Researcher: The target is the molybdopterin synthase sulfur carrier subunit from Cellulomonas: MTTTPSHTTGTPPVTAADVPVTTVRYFAAAAEAAGVDTEQVPVPVGATVGTLLDALAARHGTALQDVAARCALLVDGVLHRNRDEPLGTPSRVDVLPPFAGG

The starting design is a 72-residue minibinder: SPLSVEELVELFVRSVDEMERNPSDEVIDRFADTMFRIFERAKKDADEETLETIDFLENWLRNFVRYLKRQQ

Modelled complex:
């Protein structure tokens, strides 16, 4: 295993040209858990439903982690439920939790 | 001509936003009933993937309407 630098200071940030960005919209309990209704999130090439949900949970903490495990995504209007499904480079992802105990 | 899935989702999102902003029974019923009619129309031309999206959103919307009305 080679040593890889993990800190970059004074270097330009990774630009939108290097990592695609999508608009994430959260609904209901997911919005409450995230603390925001919408945000811009980097979605690297090769990202899946699972890696995105994990990244959103890491971004917003344990509350979203619990909700995200049961969320479905609309990826540019296409329903994605399985964690292994690829995202491509979407313009929009809608995060919809189930209504439990309504 | 039929709505694209993107247009359908945008109408859905706007309807949810309006119902959240003004959750009276009148507003909820008006926007939800309109979306249910739009979903029914869209099913006629939808491929299997779009049908899965519509069925999911329809069920989600039903539960959301119940939730909003219980908050009153």

Where do they meet?

Modeller: All structures and binding changes here are computational predictions, not observations. The target offers a largely hydrophobic strand surface, including F27, L74, L79 and L96, with F99 in a loop. The binder covers it with V9, F12 and V13 from helix 1 and F56, L57 and W60 from helix 3. Binder T53 and W60 also hydrogen-bond to the target backbone, and binder E10 forms a salt bridge with target R92.

Researcher: Were the binder to carry S24T, how would it fare?

Modeller: Likely better than the start, so this becomes the parent sequence. Threonine adds a methyl group in a binder loop, but neither residue steadily touches the target, and binder V16 loses contact with target F27. The contacts don't explain the gain.

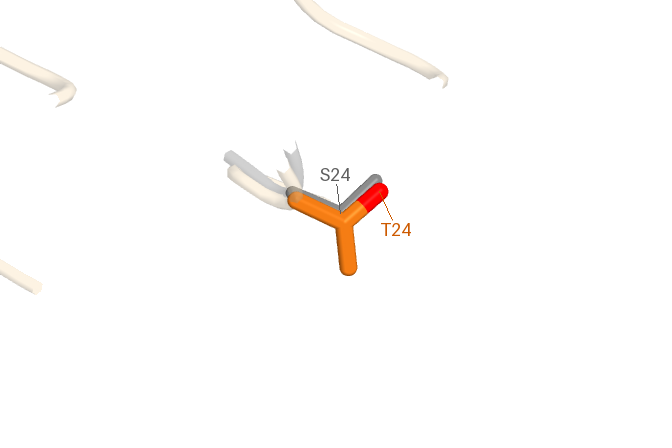
S24T, with the old side chain gray and the new one orange; target residues, blue in these close-ups, are too distant to appear here. Each close-up shows one of several predicted models, with close polar atoms joined by dashes; the text counts only contacts that most of the models share.

Researcher: Would V5L/E52R/L57F hurt binding?

Modeller: Yes, it's predicted to hurt badly. Binder L5 loses valine's contact with target G77, R52 grazes target R81 instead of L79, and F57 still rests on target L74. The binder shifts, losing contacts that include F12 with target L96. Extra bulk may unseat it, but no single substitution can be blamed.

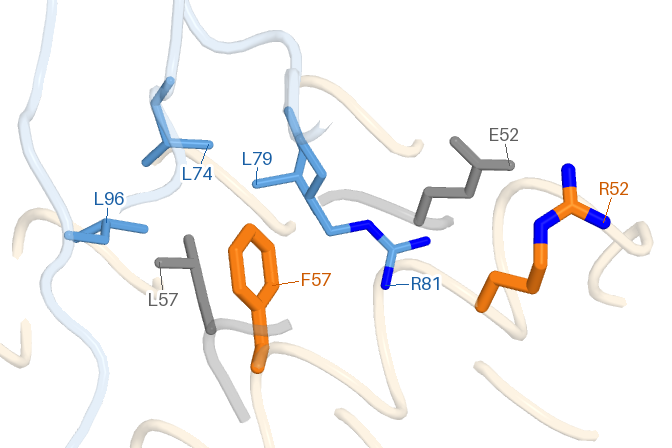
L57F and E52R beside target L74, L79, R81 and L96.

Researcher: Is E49Q/T53F/W60M likely to gain or lose affinity?

Modeller: Likely to lose a great deal, and no reliable binding arrangement emerges. In the parent sequence, E49 lies against target V78, T53 hydrogen-bonds to the backbone of target G77 and L79, and W60 to that of target P97. Phenylalanine and methionine side chains cannot donate those bonds, which may contribute.

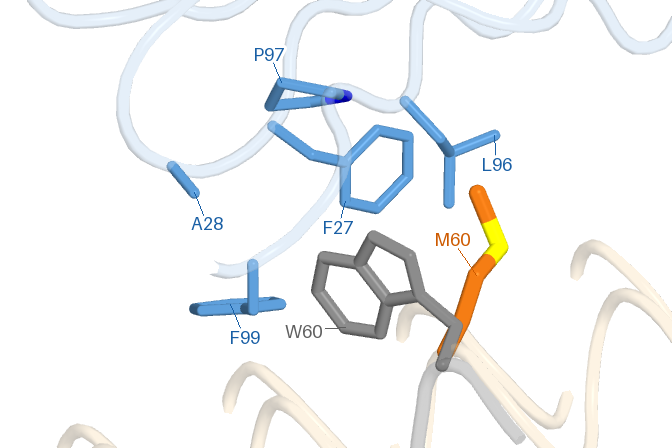
W60M overlaid on the earlier pose, near target F27, L96, P97 and F99.

Researcher: Does F12V/E49V/F56Y lose affinity?

Modeller: Yes, a large loss is predicted. Binder Y56 keeps phenylalanine's contacts with target A72, L79 and L96, but the shorter V12 no longer reaches target L96, and V49 only brushes target V78. Binder T53 also loses its bond to target G77. Together these suggest a looser fit.

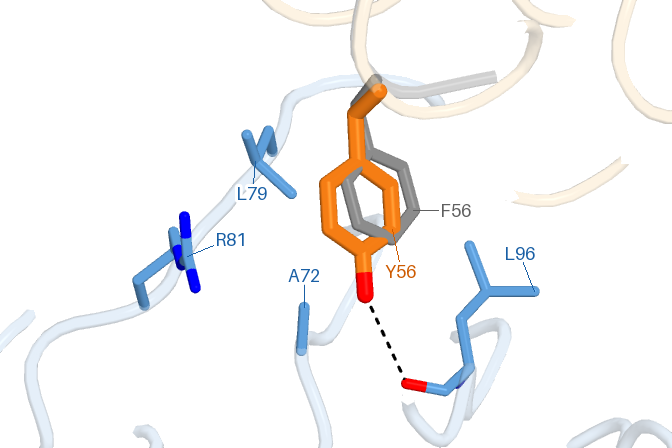
F56Y among target A72, L79, R81 and L96.

Researcher: Should I prioritize F12Y/E49M/L57E?

Modeller: No, predicted binding falls sharply, and the binder cannot be placed with confidence. The original residues contact target L96, V78 and L74, respectively. Burying a glutamate against that hydrophobic L74 would plausibly be costly, though the other substitutions may matter too.

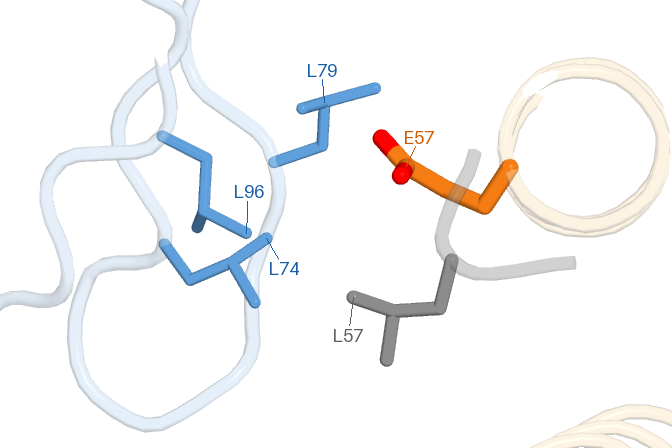
L57E overlaid on the earlier pose, near target L74, L79 and L96.

Researcher: Is M19T worth synthesizing for tighter binding?

Modeller: No, it probably binds much worse. Neither residue at this helix 1 position has a lasting target contact, yet binder F12 and L57 come away from target L96 and L74, while binder V9 gains target G77. Threonine is shorter and suits helices less well, so it may disturb the fold that supports the interface.

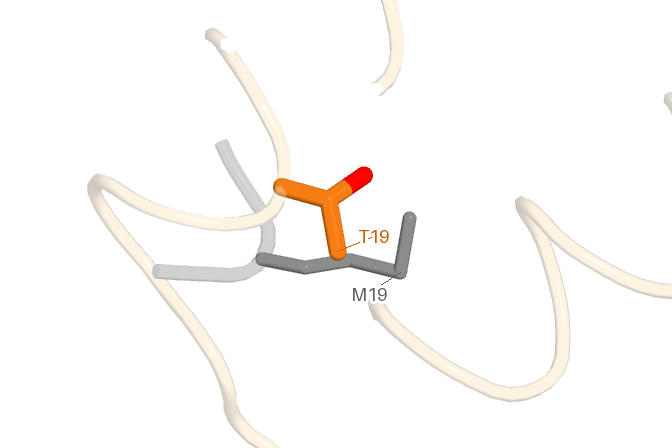
M19T, with no target residue close enough to show.

Researcher: How would E49R/F56M/Y67Q fare against the parent sequence?

Modeller: Likely far worse, with the binder docking differently. Its R49 pairs with target D37 instead of resting on V78, M56 keeps target L96 but trades A72 and L79 for F27 and L74, and Q67 loses target F99. The new salt bridge apparently cannot make up for the original packing.

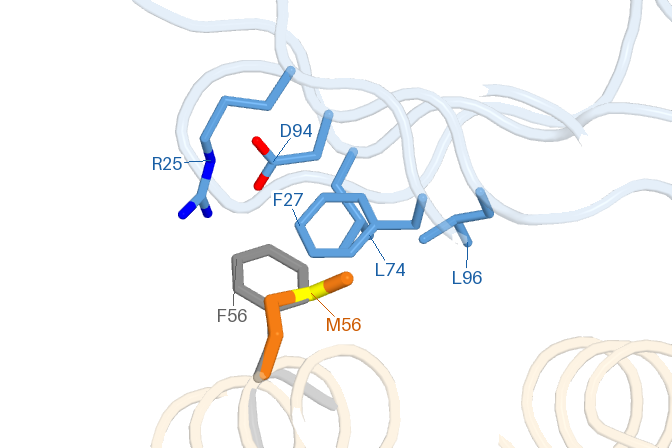
F56M, with the old binder overlaid on the new pose, near target F27, L74 and L96.

Researcher: Would V5I/K44E/T53V hurt how the binder sticks?

Modeller: Yes, a steep drop is expected. Valine resembles threonine in shape but lacks its hydroxyl, so binder position 53 loses both backbone hydrogen bonds. Binder I5 only skims target G77, and position 44, in helix 2, has no steady target contact either way. The missing hydroxyl is a plausible cause, though it isn't isolated.

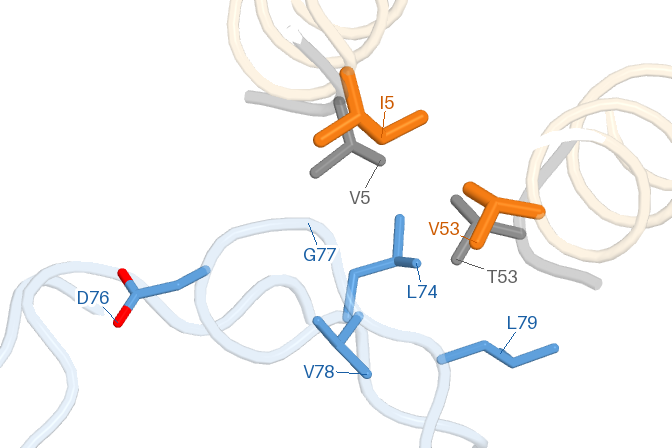
T53V and V5I beside target L74, G77, V78 and L79.

Researcher: Would you expect T50D to gain or lose affinity?

Modeller: To lose it, by a wide predicted margin. Neither residue steadily contacts the target. Binder E52 gains a salt bridge to target R81, but binder V5, E10 and E49 lose their contacts with target G77, R25 and V78. The effect seems indirect, and its origin is unclear.

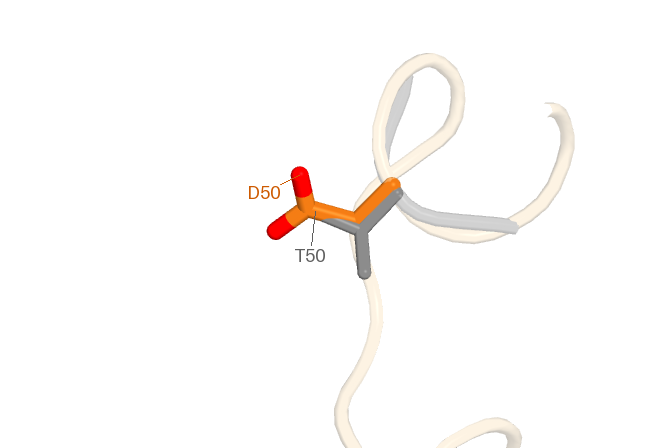
T50D, with the old binder overlaid on the new pose and no target residue near enough to draw.

Researcher: Does T53S lose affinity?

Modeller: Yes, modelled affinity drops greatly. Serine keeps the backbone bond to target L79, but loses the one to G77 and the packing against L74. In this parent sequence, threonine's methyl group may both fill space and orient the hydroxyl.

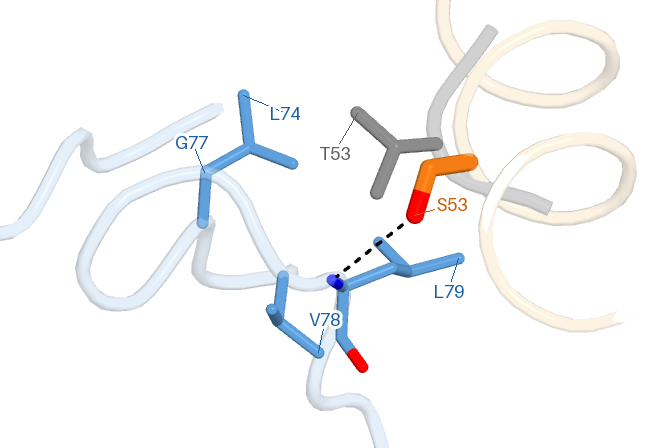
T53S beside target L74, G77, V78 and L79.

Researcher: Should Q71R be a priority?

Modeller: There's no particular reason; predicted binding is about unchanged. Neither side chain engages the target from this end of helix 3. The parent sequence still carries only S24T.

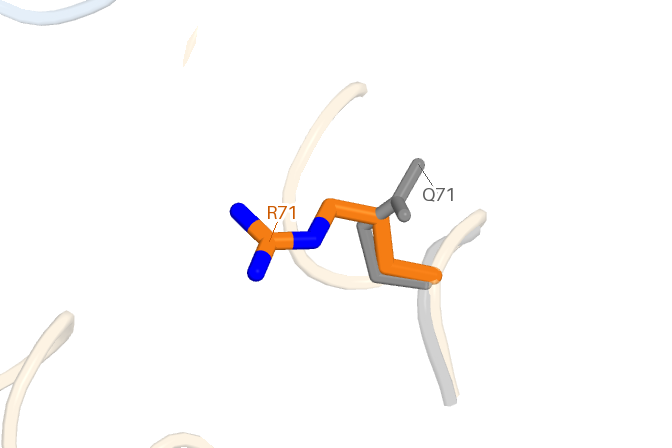
Q71R, with no target residue within drawing distance.

Researcher: Is V9I/N63D/F64M worth making?

Modeller: Yes, it likely binds better, and it becomes the parent sequence. Binder I9 keeps contact with target L74 using a larger side chain, and M64 takes over from phenylalanine against target F99. Binder D63 only grazes target F99 and G102, where asparagine rests against F99, and binder F12 gains target F27. The hydrophobic fit may improve, but the three contributions can't be separated.

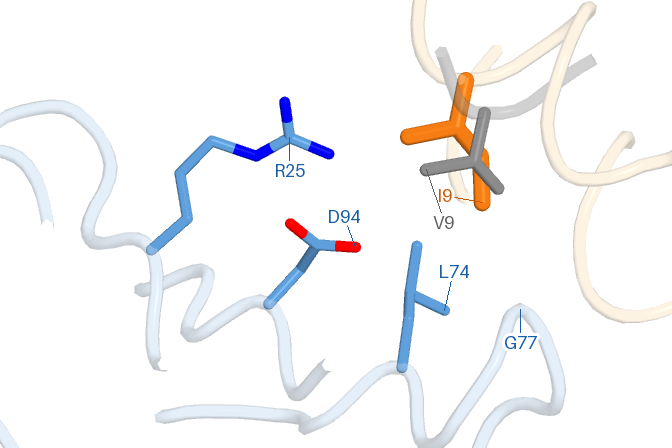
V9I near target R25, L74, G77 and D94.

Researcher: Were that design to carry I38L/M64F/Y67G, how would it fare?

Modeller: Likely much worse. Binder position 38 stays off the interface and F64 still meets target F99, but G67 gives up tyrosine's contacts with target F99 and A100. Glycine removes a broad packing surface and tends to destabilize helices, either of which could contribute.

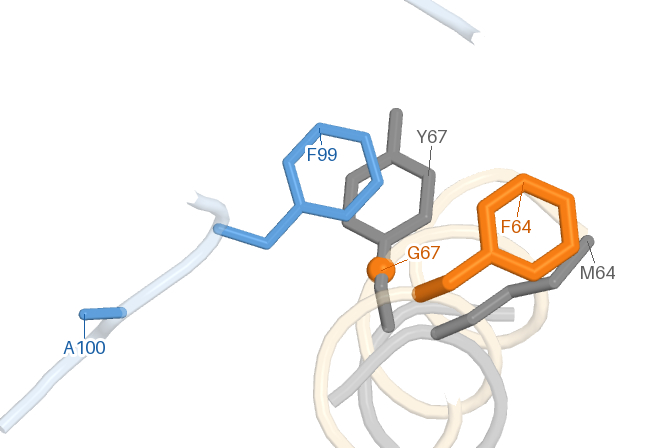
M64F and Y67G beside target F99 and A100.

Researcher: Would D17R/E49Q/T53S hurt binding?

Modeller: No, it's predicted to help, and all three join the parent sequence. Where binder D17 has no steady contact, R17 hydrogen-bonds to the backbone of target Y26 and D37 and lies against F27 and D37. Binder E20 gains a backbone bond to target A28, and Q49 stays on target V78. Binder S53 loses target L74 but here keeps both backbone bonds. Arginine's reach may offset the smaller serine, though no design isolates it. Since T53S alone is unfavorable in the earlier parent sequence, its surroundings seem to matter.

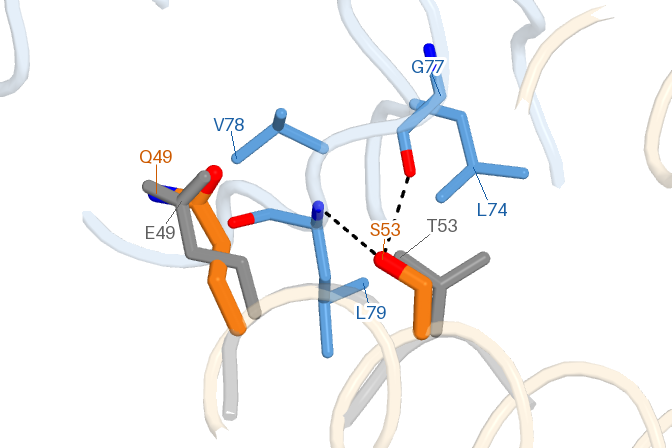
T53S and E49Q beside target L74, G77, V78 and L79.

Researcher: Is S53Y/Y67F/R70Q likely to gain or lose affinity?

Modeller: Likely to lose heavily, with no dependable placement on the target. In the parent sequence, Y67 contacts target F99 and R70 has no steady partner. Binder S53 sits close against the target backbone, where a tyrosine ring may not fit. That would agree with the design containing T53F, although both include other substitutions.

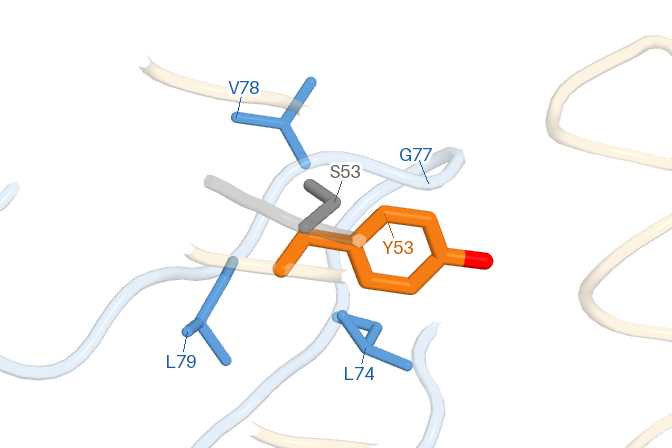
S53Y near target L74, G77, V78 and L79.

Researcher: Does R70G lose affinity?

Modeller: No, computed affinity is roughly preserved, and the parent sequence stays. Neither residue holds a target contact, and glycine is perhaps tolerated this near the end of helix 3.

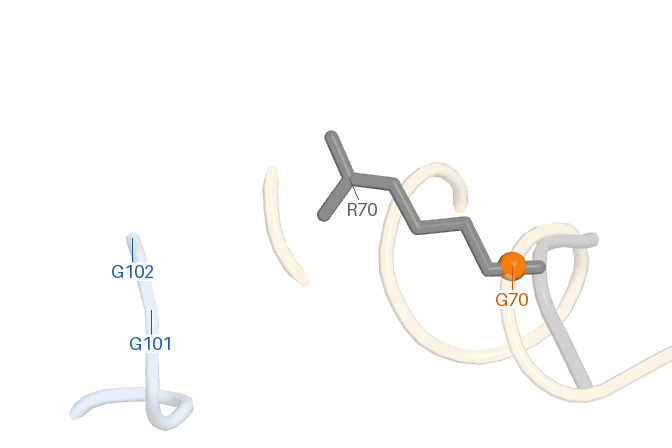
R70G near target G101 and G102.

Researcher: Should I prioritize E10G/W60K/R70M?

Modeller: No, expected binding falls steeply, and the docking becomes uncertain. Binder position 70 appears tolerant, but G10 cannot form glutamate's salt bridges with target R25 and R92. Binder K60 also puts a charge where tryptophan covers target F27, L96 and F99. Either could be costly.

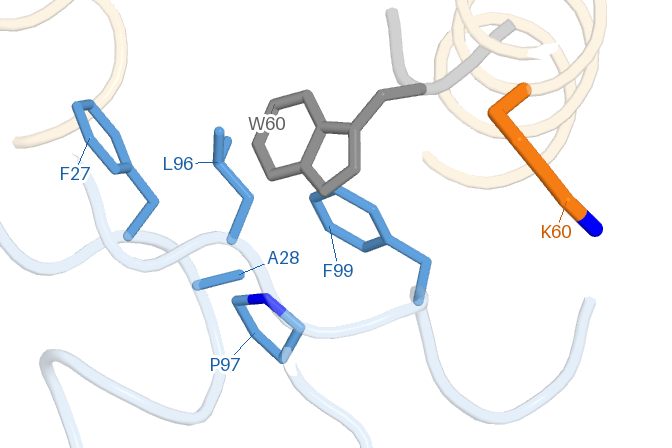
W60K overlaid on the earlier pose, near target F27, L96, P97 and F99.

Researcher: Is W60I worth synthesizing?

Modeller: No, it probably binds far worse, and no convincing complex emerges. This single substitution suggests that hydrophobicity alone is not enough here. Isoleucine lacks both the broad ring that spans target F27, L96 and F99 and the NH that bonds to the backbone of target P97.

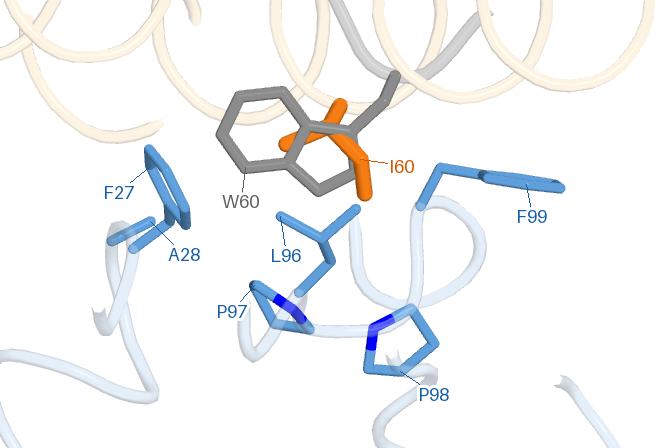
W60I near target F27, L96, P97 and F99.

Researcher: How would V5I/E18Q/Q49E fare?

Modeller: Likely on par with the parent sequence, which is retained. Binder I5 and E49 keep the contacts with target G77 and V78, and position 18 stays off the interface. Binder E20 loses its bond to target A28 with no evident net cost.

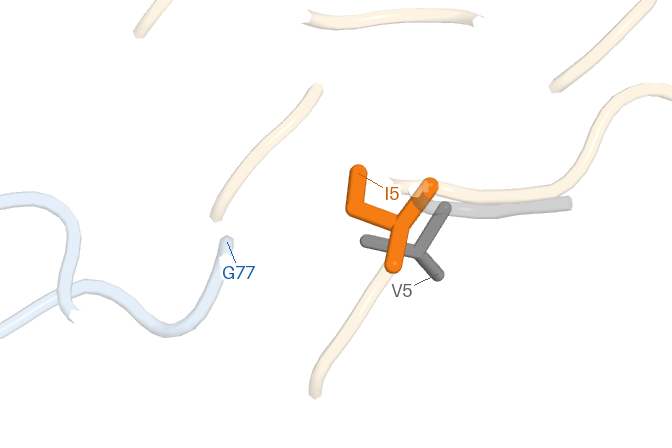
V5I beside target G77.

Researcher: Which design is best overall?

Modeller: The one carrying V9I/D17R/S24T/E49Q/T53S/N63D/F64M, predicted to bind far better than the start: SPLSVEELIELFVRSVREMERNPTDEVIDRFADTMFRIFERAKKDADEQTLESIDFLENWLRDMVRYLKRQQ

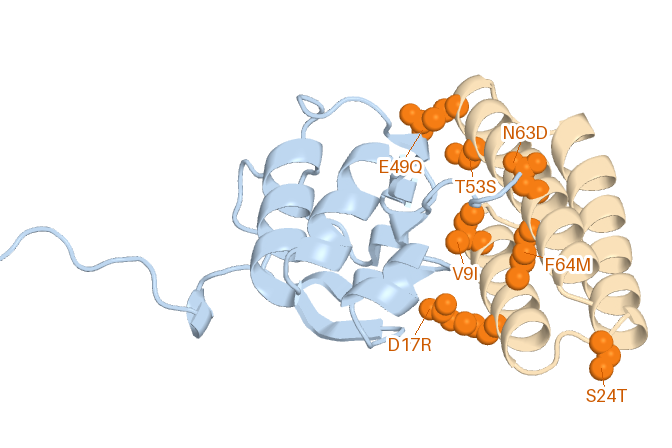
The final complex, with the target pale blue, the binder pale orange and side chains that differ from the start as orange spheres.

Researcher: What does this target want from a binder?

Modeller: The predictions favor a hydrophobic face secured by hydrogen bonds to the target backbone. On binder helix 3, that means tryptophan at 60 and a small hydroxyl side chain at 53: threonine, or serine in the company of R17 and Q49. Around these, binder F56 and L57 cover the target's leucines, while M64 and Y67 meet target F99. On helix 1, the favored design has hydrophobic residues at 9, 12, 13 and 16, glutamates at 6 and 10 facing target arginines, and R17 reaching the backbone of target Y26 and D37.

The predictions disfavor replacing binder W60, as well as M19T and T50D, despite those two lacking steady target contacts. With less certainty, because the substitutions come in groups, they also argue against aromatics or valine at 53, a charge at 57, and removing the rings at 12, 56 or 67.